Binder meets glycosyltransferase domain: a mutation-by-mutation walk across one interface

The target is a glycosyl transferase family 28 C-terminal domain-containing protein from a Candidatus Diapherotrites archaeon: MQKIIFIAVGTHPMQFNRLLEEIDKLIGNKKLVGNIFAQTGYSTYAPKHCKYSKFLDFGAFKKRMKSADLIITHGGEGIIGTALQMSKKMIIVPRLKKFNEHTNDHQLEITKAVASAGNAIAVYDIAELENALKQINEIKLKQTAHAKGIIKIIEGFLNEK

The binder is a 63-residue miniprotein, and its starting sequence is: DDEENVKEYEVKTKDGNIVHIKAYLSRIKVGTVIEIKASKKPLSEKQRRRIIIEILLGGLSNQ

Folding the sequences together gives this model.
């Protein structure tokens, strides 16, 4: 059975062509193989080598998340949270201001945090996506012990200047 | 993902702000923030992001 791969750029009203172009190139060069579907949002690039749709309703989106063996997505807290809740392997390519993908670089913070916890591979330079695909096959999704109560952690940073 | 618990947190800051956080926790304790309310002073965008990240990752601390 082929691996099911779901690519989601999110619903932010700016393009994420950098991700879609690289994904399509890797499929065409047989570096990414599987049953691949892309949610393309407001992006202007249309993949040539996989099925895609601009937007998915909630039910369709949830089905694709649930059936996926691998999720490749942006640094959106909603999709990251859903992927973690479903114990999905995930590659995160954060949207960056310098590529006109977002008005700010706020996705970097959650991307770094999730990758540091060992539950995703972060890709900042799109040229590294191929290497991340090789590495994600070897990742084991683990639950790790967290220190201490979450309330004290939040209290600590809310009291910082 | 059929069993979800809503958890509520209250955090008091040194300057007297009371921050209420409501989140869904899955069976594996991954937290998805539903709501953040502050009693006196609104939280900055950065503070909101950090709460969301901590709730999300704090739920992964099962042993």
């Amino acid at each position: 059975m082929q691996k099911i791969i779901f690519i989601a750029v999110g619903t932010h009203p700016m393009q994420f062509n950098r991700l879609l172009e690289e994904i399509d190139k890797l499929i065409g060069n047989k570096k990414l193989v599987g049953n691949i579907f892309a949610q393309t949002g407001y992006s202007t690039y249309a993949p040539k080598h996989c099925k895609y749709s601009k937007f998915l309703d909630f039910g369709a989106f949830k089905k694709r998340m649930k059936s996926a063996d691998l999720i490749i997505t942006h640094g959106g807290e909603g999709i990251i949270g859903t992927a973690l809740q479903m114990s999905k392997k995930m590659i995160i390519v954060p949207r960056l201001k310098k590529f006109n993908e977002h008005t700010n670089d706020h996705q970097l913070e959650i991307t770094k945090a999730v990758a540091s916890a060992g539950n995703a591979i972060a890709v900042y330079d799109i040229a590294e996506l191929e290497n991340a695909l090789k590495q994600i096959n070897e990742i084991k999704l683990k639950q790790t012990a967290h220190a201490k109560g979450i309330i004290k952690i939040i209290e600590g940073f809310l009291n910082e200047k | 993902d059929d069993e979800e618990n809503v958890k509520e947190y209250e955090v008091k800051t040194k300057d007297g702000n009371i921050v209420h956080i409501k989140a869904y926790l899955s069976r594996i304790k991954v937290g998805t923030v539903i709501e953040i309310k502050a009693s006196k002073k609104p939280l900055s965008e950065k503070q909101r992001r950090r709460i969301i990240i901590e709730i999300l990752l704090g739920g992964l601390s099962n042993q």

Both the structures and the binding outcomes described here come from computer prediction; nothing was measured.

The site is built mostly from target helices. One stretch contains F58, F61 and K62. Another runs from E77 to Q85, a third carries H106, E109, I110, A113, V114 and A117, and the last runs from A147 to N159. Much of this surface is greasy, with isoleucines, alanines, a leucine and phenylalanines, but charged residues such as K62, E77, E109 and E155 sit among them.

The starting binder meets it with three strands and one long helix. On the first two strands, Y9, V11, T13, V19 and I21 lie against the target's last helix. The binder's own helix supplies I51, I52, I53, I55, L56 and L57, while R49 pairs with the target's E109. Each step below changes one binder residue and compares the result with the baseline, the best design so far.

The first step is L56Y, in the middle of the binder's helix. What this mutation does to binding, relative to the baseline, is predicted to be a large reduction. L56 rests against the target's L84 and I110, two aliphatic side chains. With tyrosine there, the model finds no placement it trusts, so there are no new contacts to read. A likely reason is that tyrosine is bulkier and carries a polar hydroxyl into a greasy spot. The baseline stays as it was.

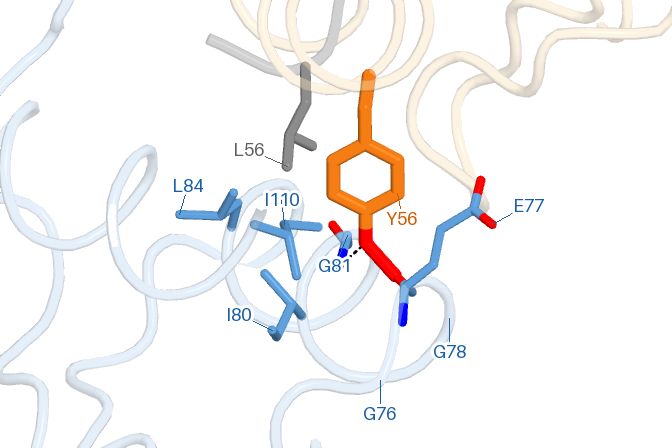
Close-up of L56Y, with the old side chain in gray, the new one in orange and target residues including L84, I110 and E77 in blue. Dashes in these pictures mark polar contacts in a single prediction; the text goes by what most predictions agree on, which may be fewer bonds.

Next comes E8I, on the binder's first strand. Given this mutation, the variant is expected to surpass the baseline by a wide margin in binding the target. Yet neither E8 nor I8 has a steady contact with the target. What changes is the pose: the binder's E4 now lies on F58 and forms a salt bridge with K62, and N5 reaches Q85, while I28 and V30 give up their contacts with Q85 and L84. Why a residue off the interface should bring this about isn't visible in the contacts. E8I is carried forward as the new baseline.

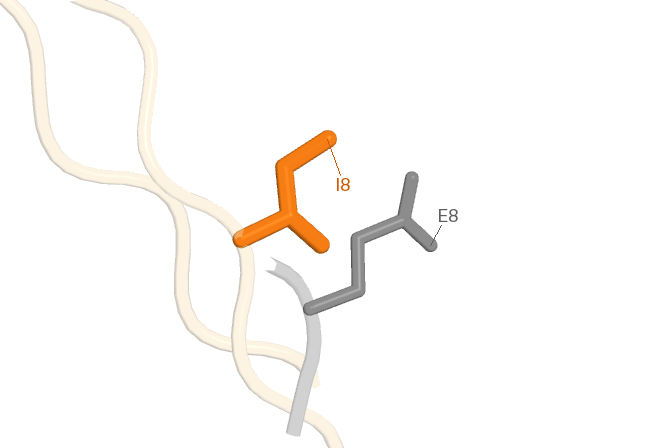
Close-up of E8I, where no target residue is close enough to be drawn.

The step after that is I55K, back on the helix. It probably impairs binding severely, according to the model. In the baseline, I55 only grazes the target's I150 and I154. With lysine, no dependable pose emerges. The likely problem is a positive charge placed beside isoleucines that offer it no partner. The baseline keeps I55.

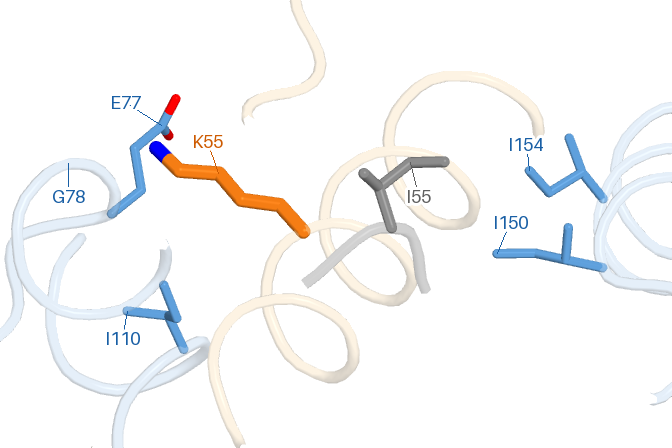
Close-up of I55K laid onto the earlier design's pose, with target residues including I150, I154 and I110.

R27A changes the loop after the second strand. The variant will presumably show much weaker binding than the baseline. R27 lies across the target's F58, and once it is cut back to alanine the model can't place the binder with confidence. Alanine is short and uncharged, so it probably can't replace what the long arginine offers. R27 stays.

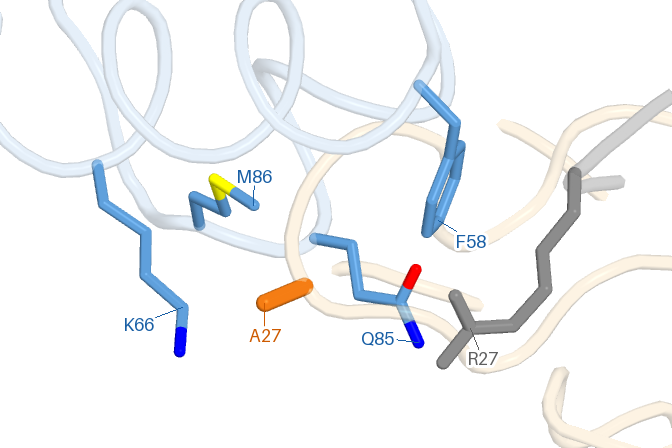
Close-up of R27A laid onto the earlier design's pose, with target residues F58, K66, Q85 and M86.

Let's talk about R27K, at the same loop position. It isn't expected to change binding to the target. Lysine lies on F58 just as arginine does. Both side chains are long, flexible and positively charged, which probably explains why one can stand in for the other. With no predicted gain, the baseline keeps its arginine.

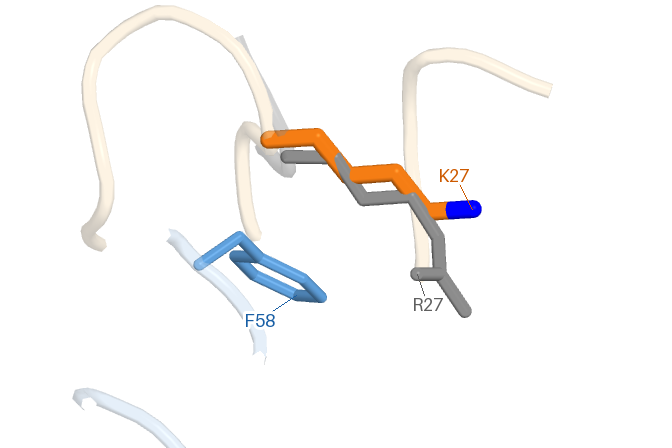
Close-up of R27K, with the target's F58.

R27L tries a greasy side chain in that place. Its predicted binding outlook is strongly negative. Leucine still touches F58, so that contact alone can't be what matters here. The binder's V30, however, loses its own hold on F58. Set beside the lysine and alanine variants, this suggests that the positive charge counts for something, though the contacts don't show how. The baseline is unchanged.

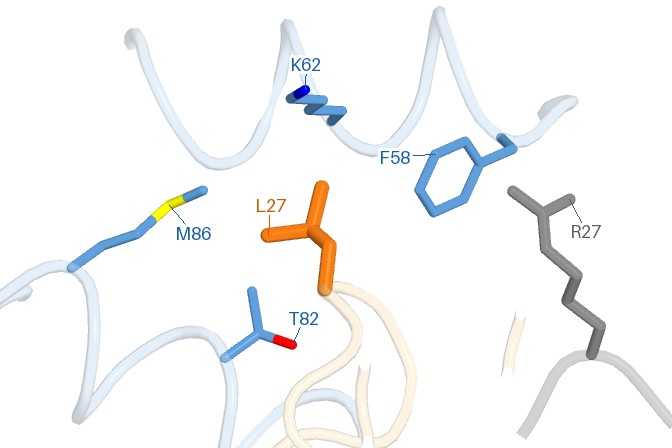
Close-up of R27L with the old binder laid onto the new pose, showing the target's F58, K62, T82 and M86.

S26R moves one residue back, to the end of the second strand. What it does to binding, relative to the baseline, is predicted to be a large reduction. S26 barely meets F58, and R26 does no better. The losses lie elsewhere: N5 lets go of Q85, V11 lets go of I151, and the backbone hydrogen bond from T32 to T82 disappears. Arginine is far larger than serine, and its bulk may disturb the fit around it. S26 is kept.

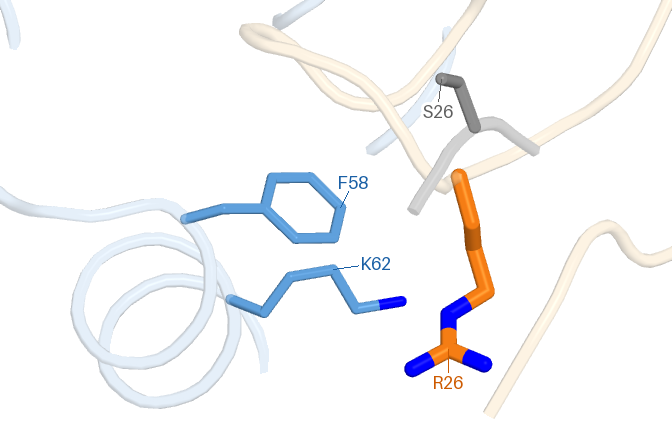
Close-up of S26R with the old binder laid onto the new pose, showing the target's F58 and K62.

I52H returns to the helix. Given this mutation, the variant is expected to fall far short of the baseline in binding the target. I52 rests on the target's E77, whereas H52 hardly reaches it. The whole pose shifts too, and E4 loses both F58 and its salt bridge with K62, while N5 loses Q85. Histidine is more polar than isoleucine, which may suit this position poorly. I52 remains in the baseline.

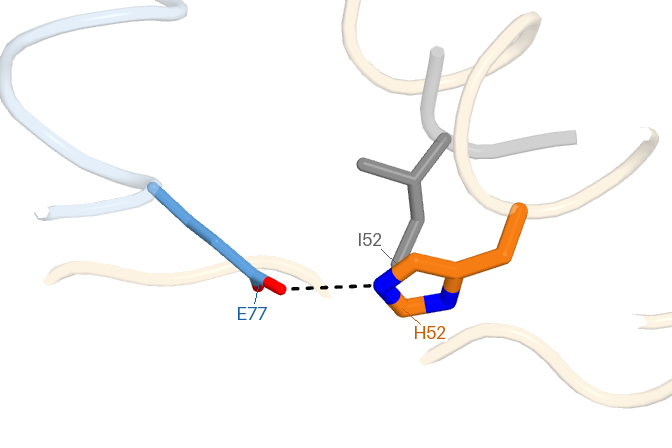
Close-up of I52H, with the target's E77.

K14N alters the loop between the first two strands. It probably makes no difference to binding, by the model's estimate. Residue 14 holds N159 through a hydrogen bond from its own backbone, and that bond survives, as does the packing against N159. Because the backbone makes the bond, the side chain is probably freer to vary. Small changes elsewhere, with E54 gaining I154 and V11 losing I151, come with no predicted benefit. K14 stays.

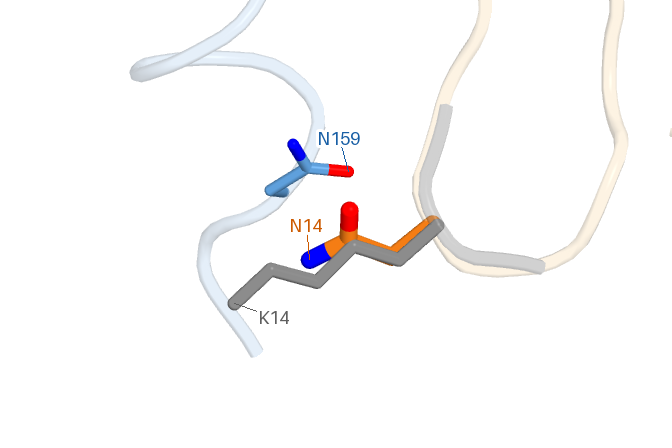
Close-up of K14N, with the target's N159.

L56K revisits the middle of the helix. The variant will presumably show far weaker binding than the baseline. In the current pose L56 lies against I110, and with lysine the model again has no placement it can stand behind. Lysine's charge is a poor match for an aliphatic neighbor, and tyrosine fared badly here as well, so the position seems to want a purely greasy side chain. Leucine is retained.

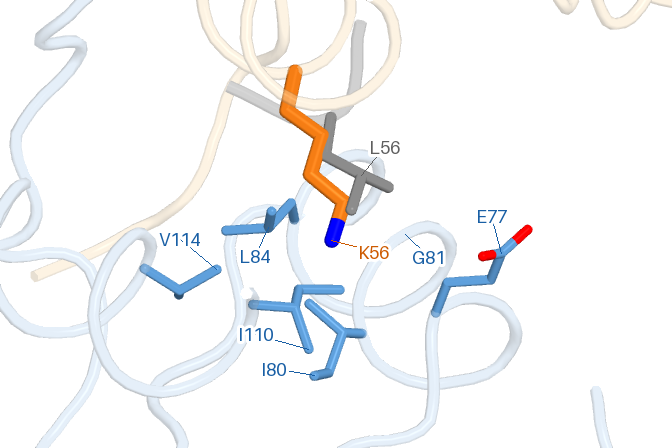
Close-up of L56K laid onto the earlier design's pose, with target residues including I110, L84 and E77.

Let's talk about I28E, in the loop after the second strand. It is predicted to help binding to the target, by a clear margin. In the current pose residue 28 has no steady contact with the target, either as isoleucine or as glutamate. The one recorded gain is distant, with the binder's E54 now lying on I154. A charged side chain may simply be more at home than a greasy one where there is no target surface to cover, but the contacts don't settle it. I28E joins E8I in the baseline.

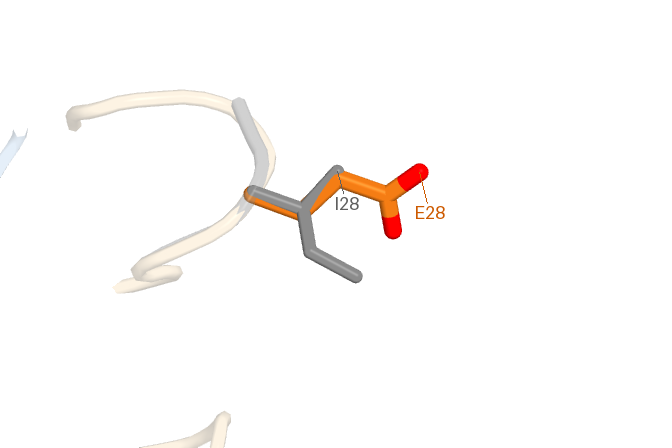
Close-up of I28E, where no target residue is close enough to be drawn.

K29R is the neighboring loop position. Its predicted binding outlook is neutral. Neither lysine nor arginine has a steady contact with the target, and both carry a positive charge, so little of substance changes. The baseline keeps K29.

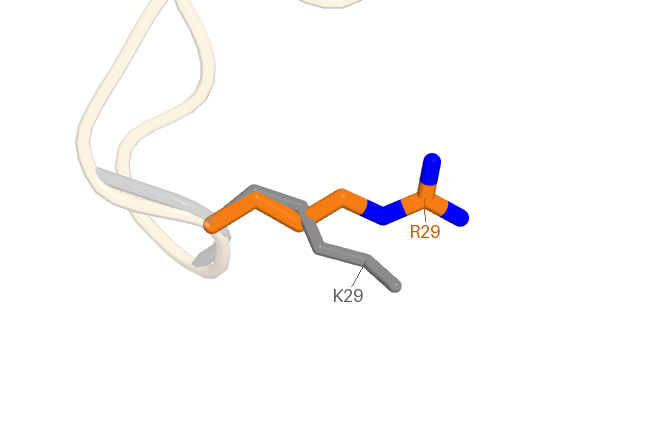
Close-up of K29R, where no target residue is close enough to be drawn.

K12E flips a charge on the first strand. What it does to binding, relative to the baseline, is essentially nothing, as far as the model can tell. Residue 12 only skims the target's E155 before and after. Like charges repel, so a glutamate facing a glutamate might look risky, but the contact is probably too slight for it to matter. K12 stays.

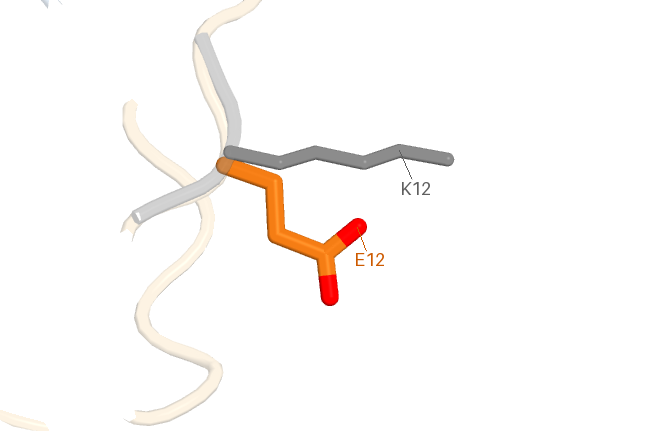
Close-up of K12E, where no target residue is close enough to be drawn.

I52Y puts an aromatic ring where I52 meets E77. Given this mutation, the variant is expected to fall far short of the baseline in binding the target. The model loses its confident pose altogether. Tyrosine is larger than isoleucine and also polar at its tip, and either trait could be the trouble. After histidine's poor showing, isoleucine again holds its place.

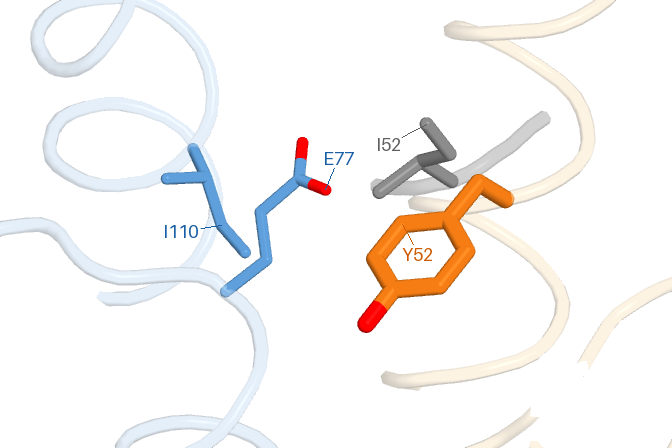
Close-up of I52Y, with the target's E77 and I110.

E45D shortens an acidic side chain near the start of the helix. It probably makes no difference to binding, the model suggests. Neither version has a steady contact with the target, and the negative charge is preserved, so an unchanged result is unsurprising. E45 is kept.

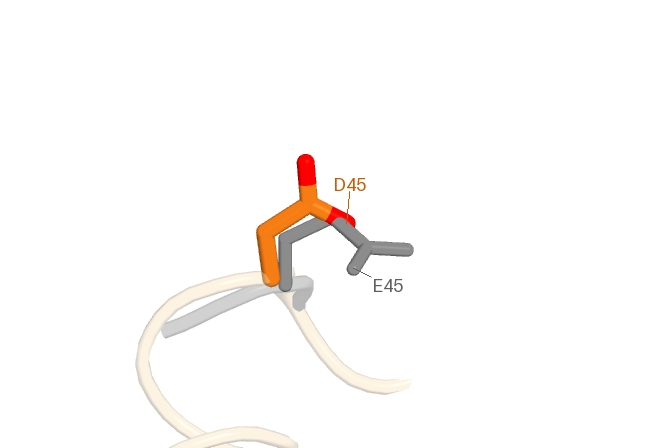
Close-up of E45D, where no target residue is close enough to be drawn.

D2E makes the reverse swap near the binder's first residue. The variant will presumably show binding on par with the baseline. Residue 2 has no steady contact in either form. Elsewhere L57 picks up A113, and L60 forms a backbone-to-backbone hydrogen bond with Q85, but these extras bring no predicted advantage. D2 stays.

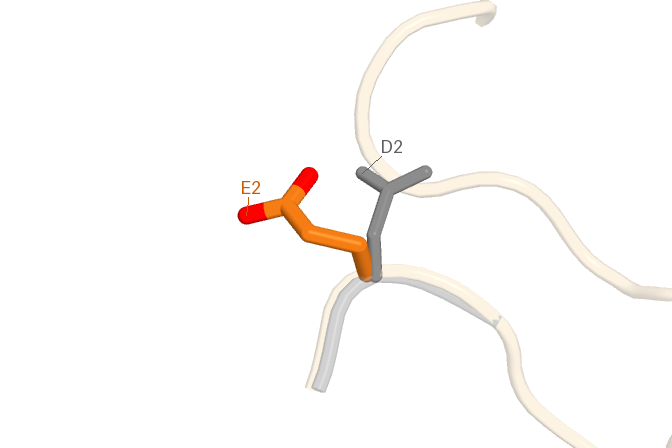
Close-up of D2E, where no target residue is close enough to be drawn.

Let's talk about G31F, on the third strand. It is predicted to hurt binding to the target badly. G31 makes only faint contact with F61, G78 and T82, while F31 lies firmly on F61, G78 and I79, and R50 even gains a salt bridge with E160. On contacts alone this looks like an improvement, so they don't explain the result. One possibility is that a large ring crowds a spot suited to glycine, which has no side chain. G31 remains.

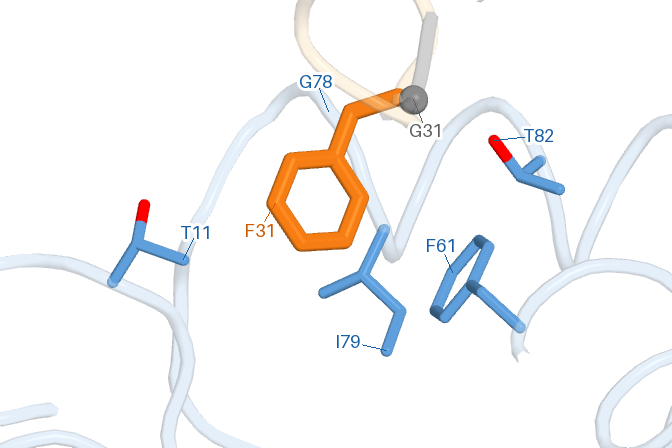
Close-up of G31F, with target residues including F61, G78, I79 and T82.

S26L tests a greasy residue at the end of the second strand. Its predicted binding outlook is strongly negative. Leucine covers F58, K62 and T82, far more than serine does. In exchange, E4 loses F58 and its salt bridge with K62, and L25 moves off F58 and onto Q85. Since arginine also did badly here, the shared fault may be size. The baseline keeps its serine.

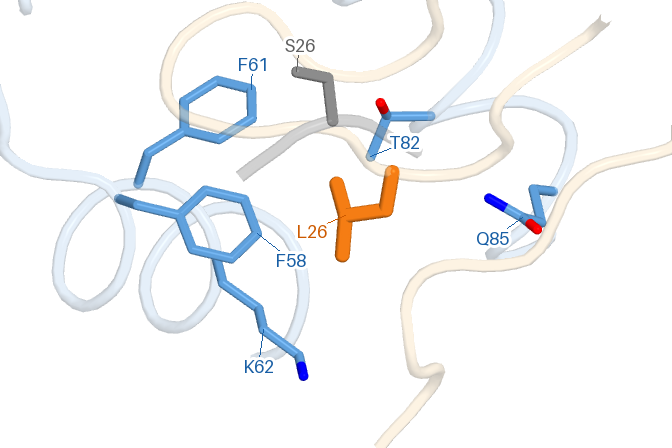
Close-up of S26L with the old binder laid onto the new pose, showing target residues including F58, K62 and T82.

E4Y changes the loop residue that pairs with K62. What it does to binding, relative to the baseline, is reduce it, according to the prediction. E4 lies on F58 and forms a salt bridge with K62, whereas Y4 has no steady contact with the target. Tyrosine has no negative charge to offer the lysine, which probably accounts for at least part of the loss. E4 stays.

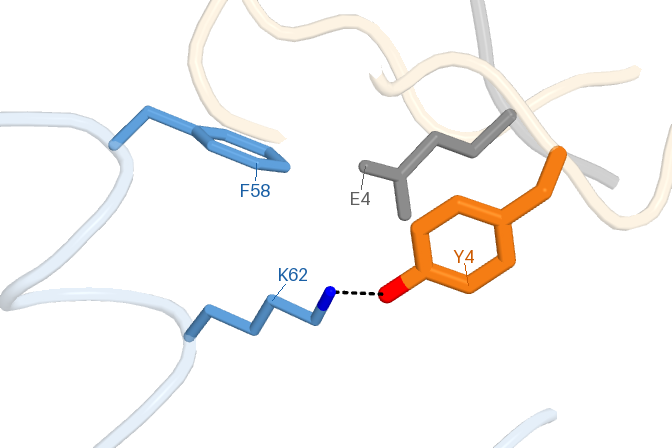
Close-up of E4Y, with the target's F58 and K62.

The best design is therefore the starting binder with two mutations, E8I and I28E, and it is predicted to bind far better than the start: DDEENVKIYEVKTKDGNIVHIKAYLSREKVGTVIEIKASKKPLSEKQRRRIIIEILLGGLSNQ

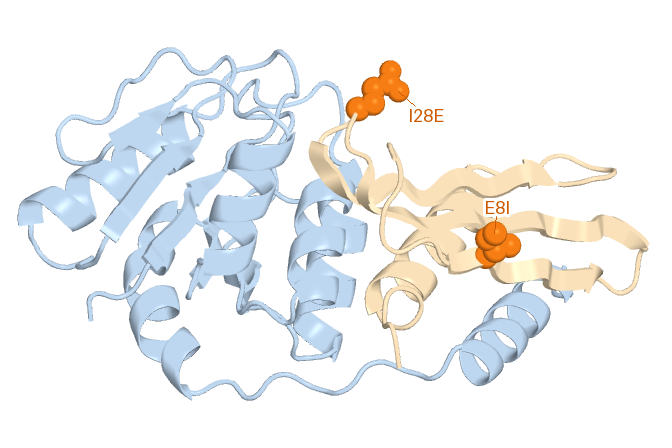
The whole final complex, with the target in pale blue, the binder in pale orange and the side chains that differ from the start as orange spheres.

What does this target want from a binder? The predictions favor a greasy helix face against its own helices. Position 56 should stay leucine, facing I110, since both tyrosine and lysine fail there. Position 52 favors isoleucine beside E77 over histidine or tyrosine, and position 55 favors isoleucine over lysine near I150 and I154. Y9, V11, I51, I53 and L57 also cover greasy target surface, but they were never varied, so their importance is only suggested by their contacts.

Around F58 and K62, charge matters more. Position 27 favors a long, positively charged side chain, with arginine and lysine predicted to be equivalent and alanine and leucine much worse. Position 4 favors glutamate, which can pair with K62, over tyrosine. Close by, small residues do best: serine at 26 rather than arginine or leucine, and glycine at 31 rather than phenylalanine. Adding bulk there can win contacts and still weaken the predicted binding.

Two positions matter without touching the target. Isoleucine is favored over glutamate at 8, and glutamate over isoleucine at 28, for reasons the contacts leave open. The single swaps tried at 2, 12, 14, 29 and 45 make no predicted difference, so these look like tolerant places. Above all, the predictions advise against putting charge or a polar ring into the helix's greasy face, and against judging a mutation by its new contacts alone.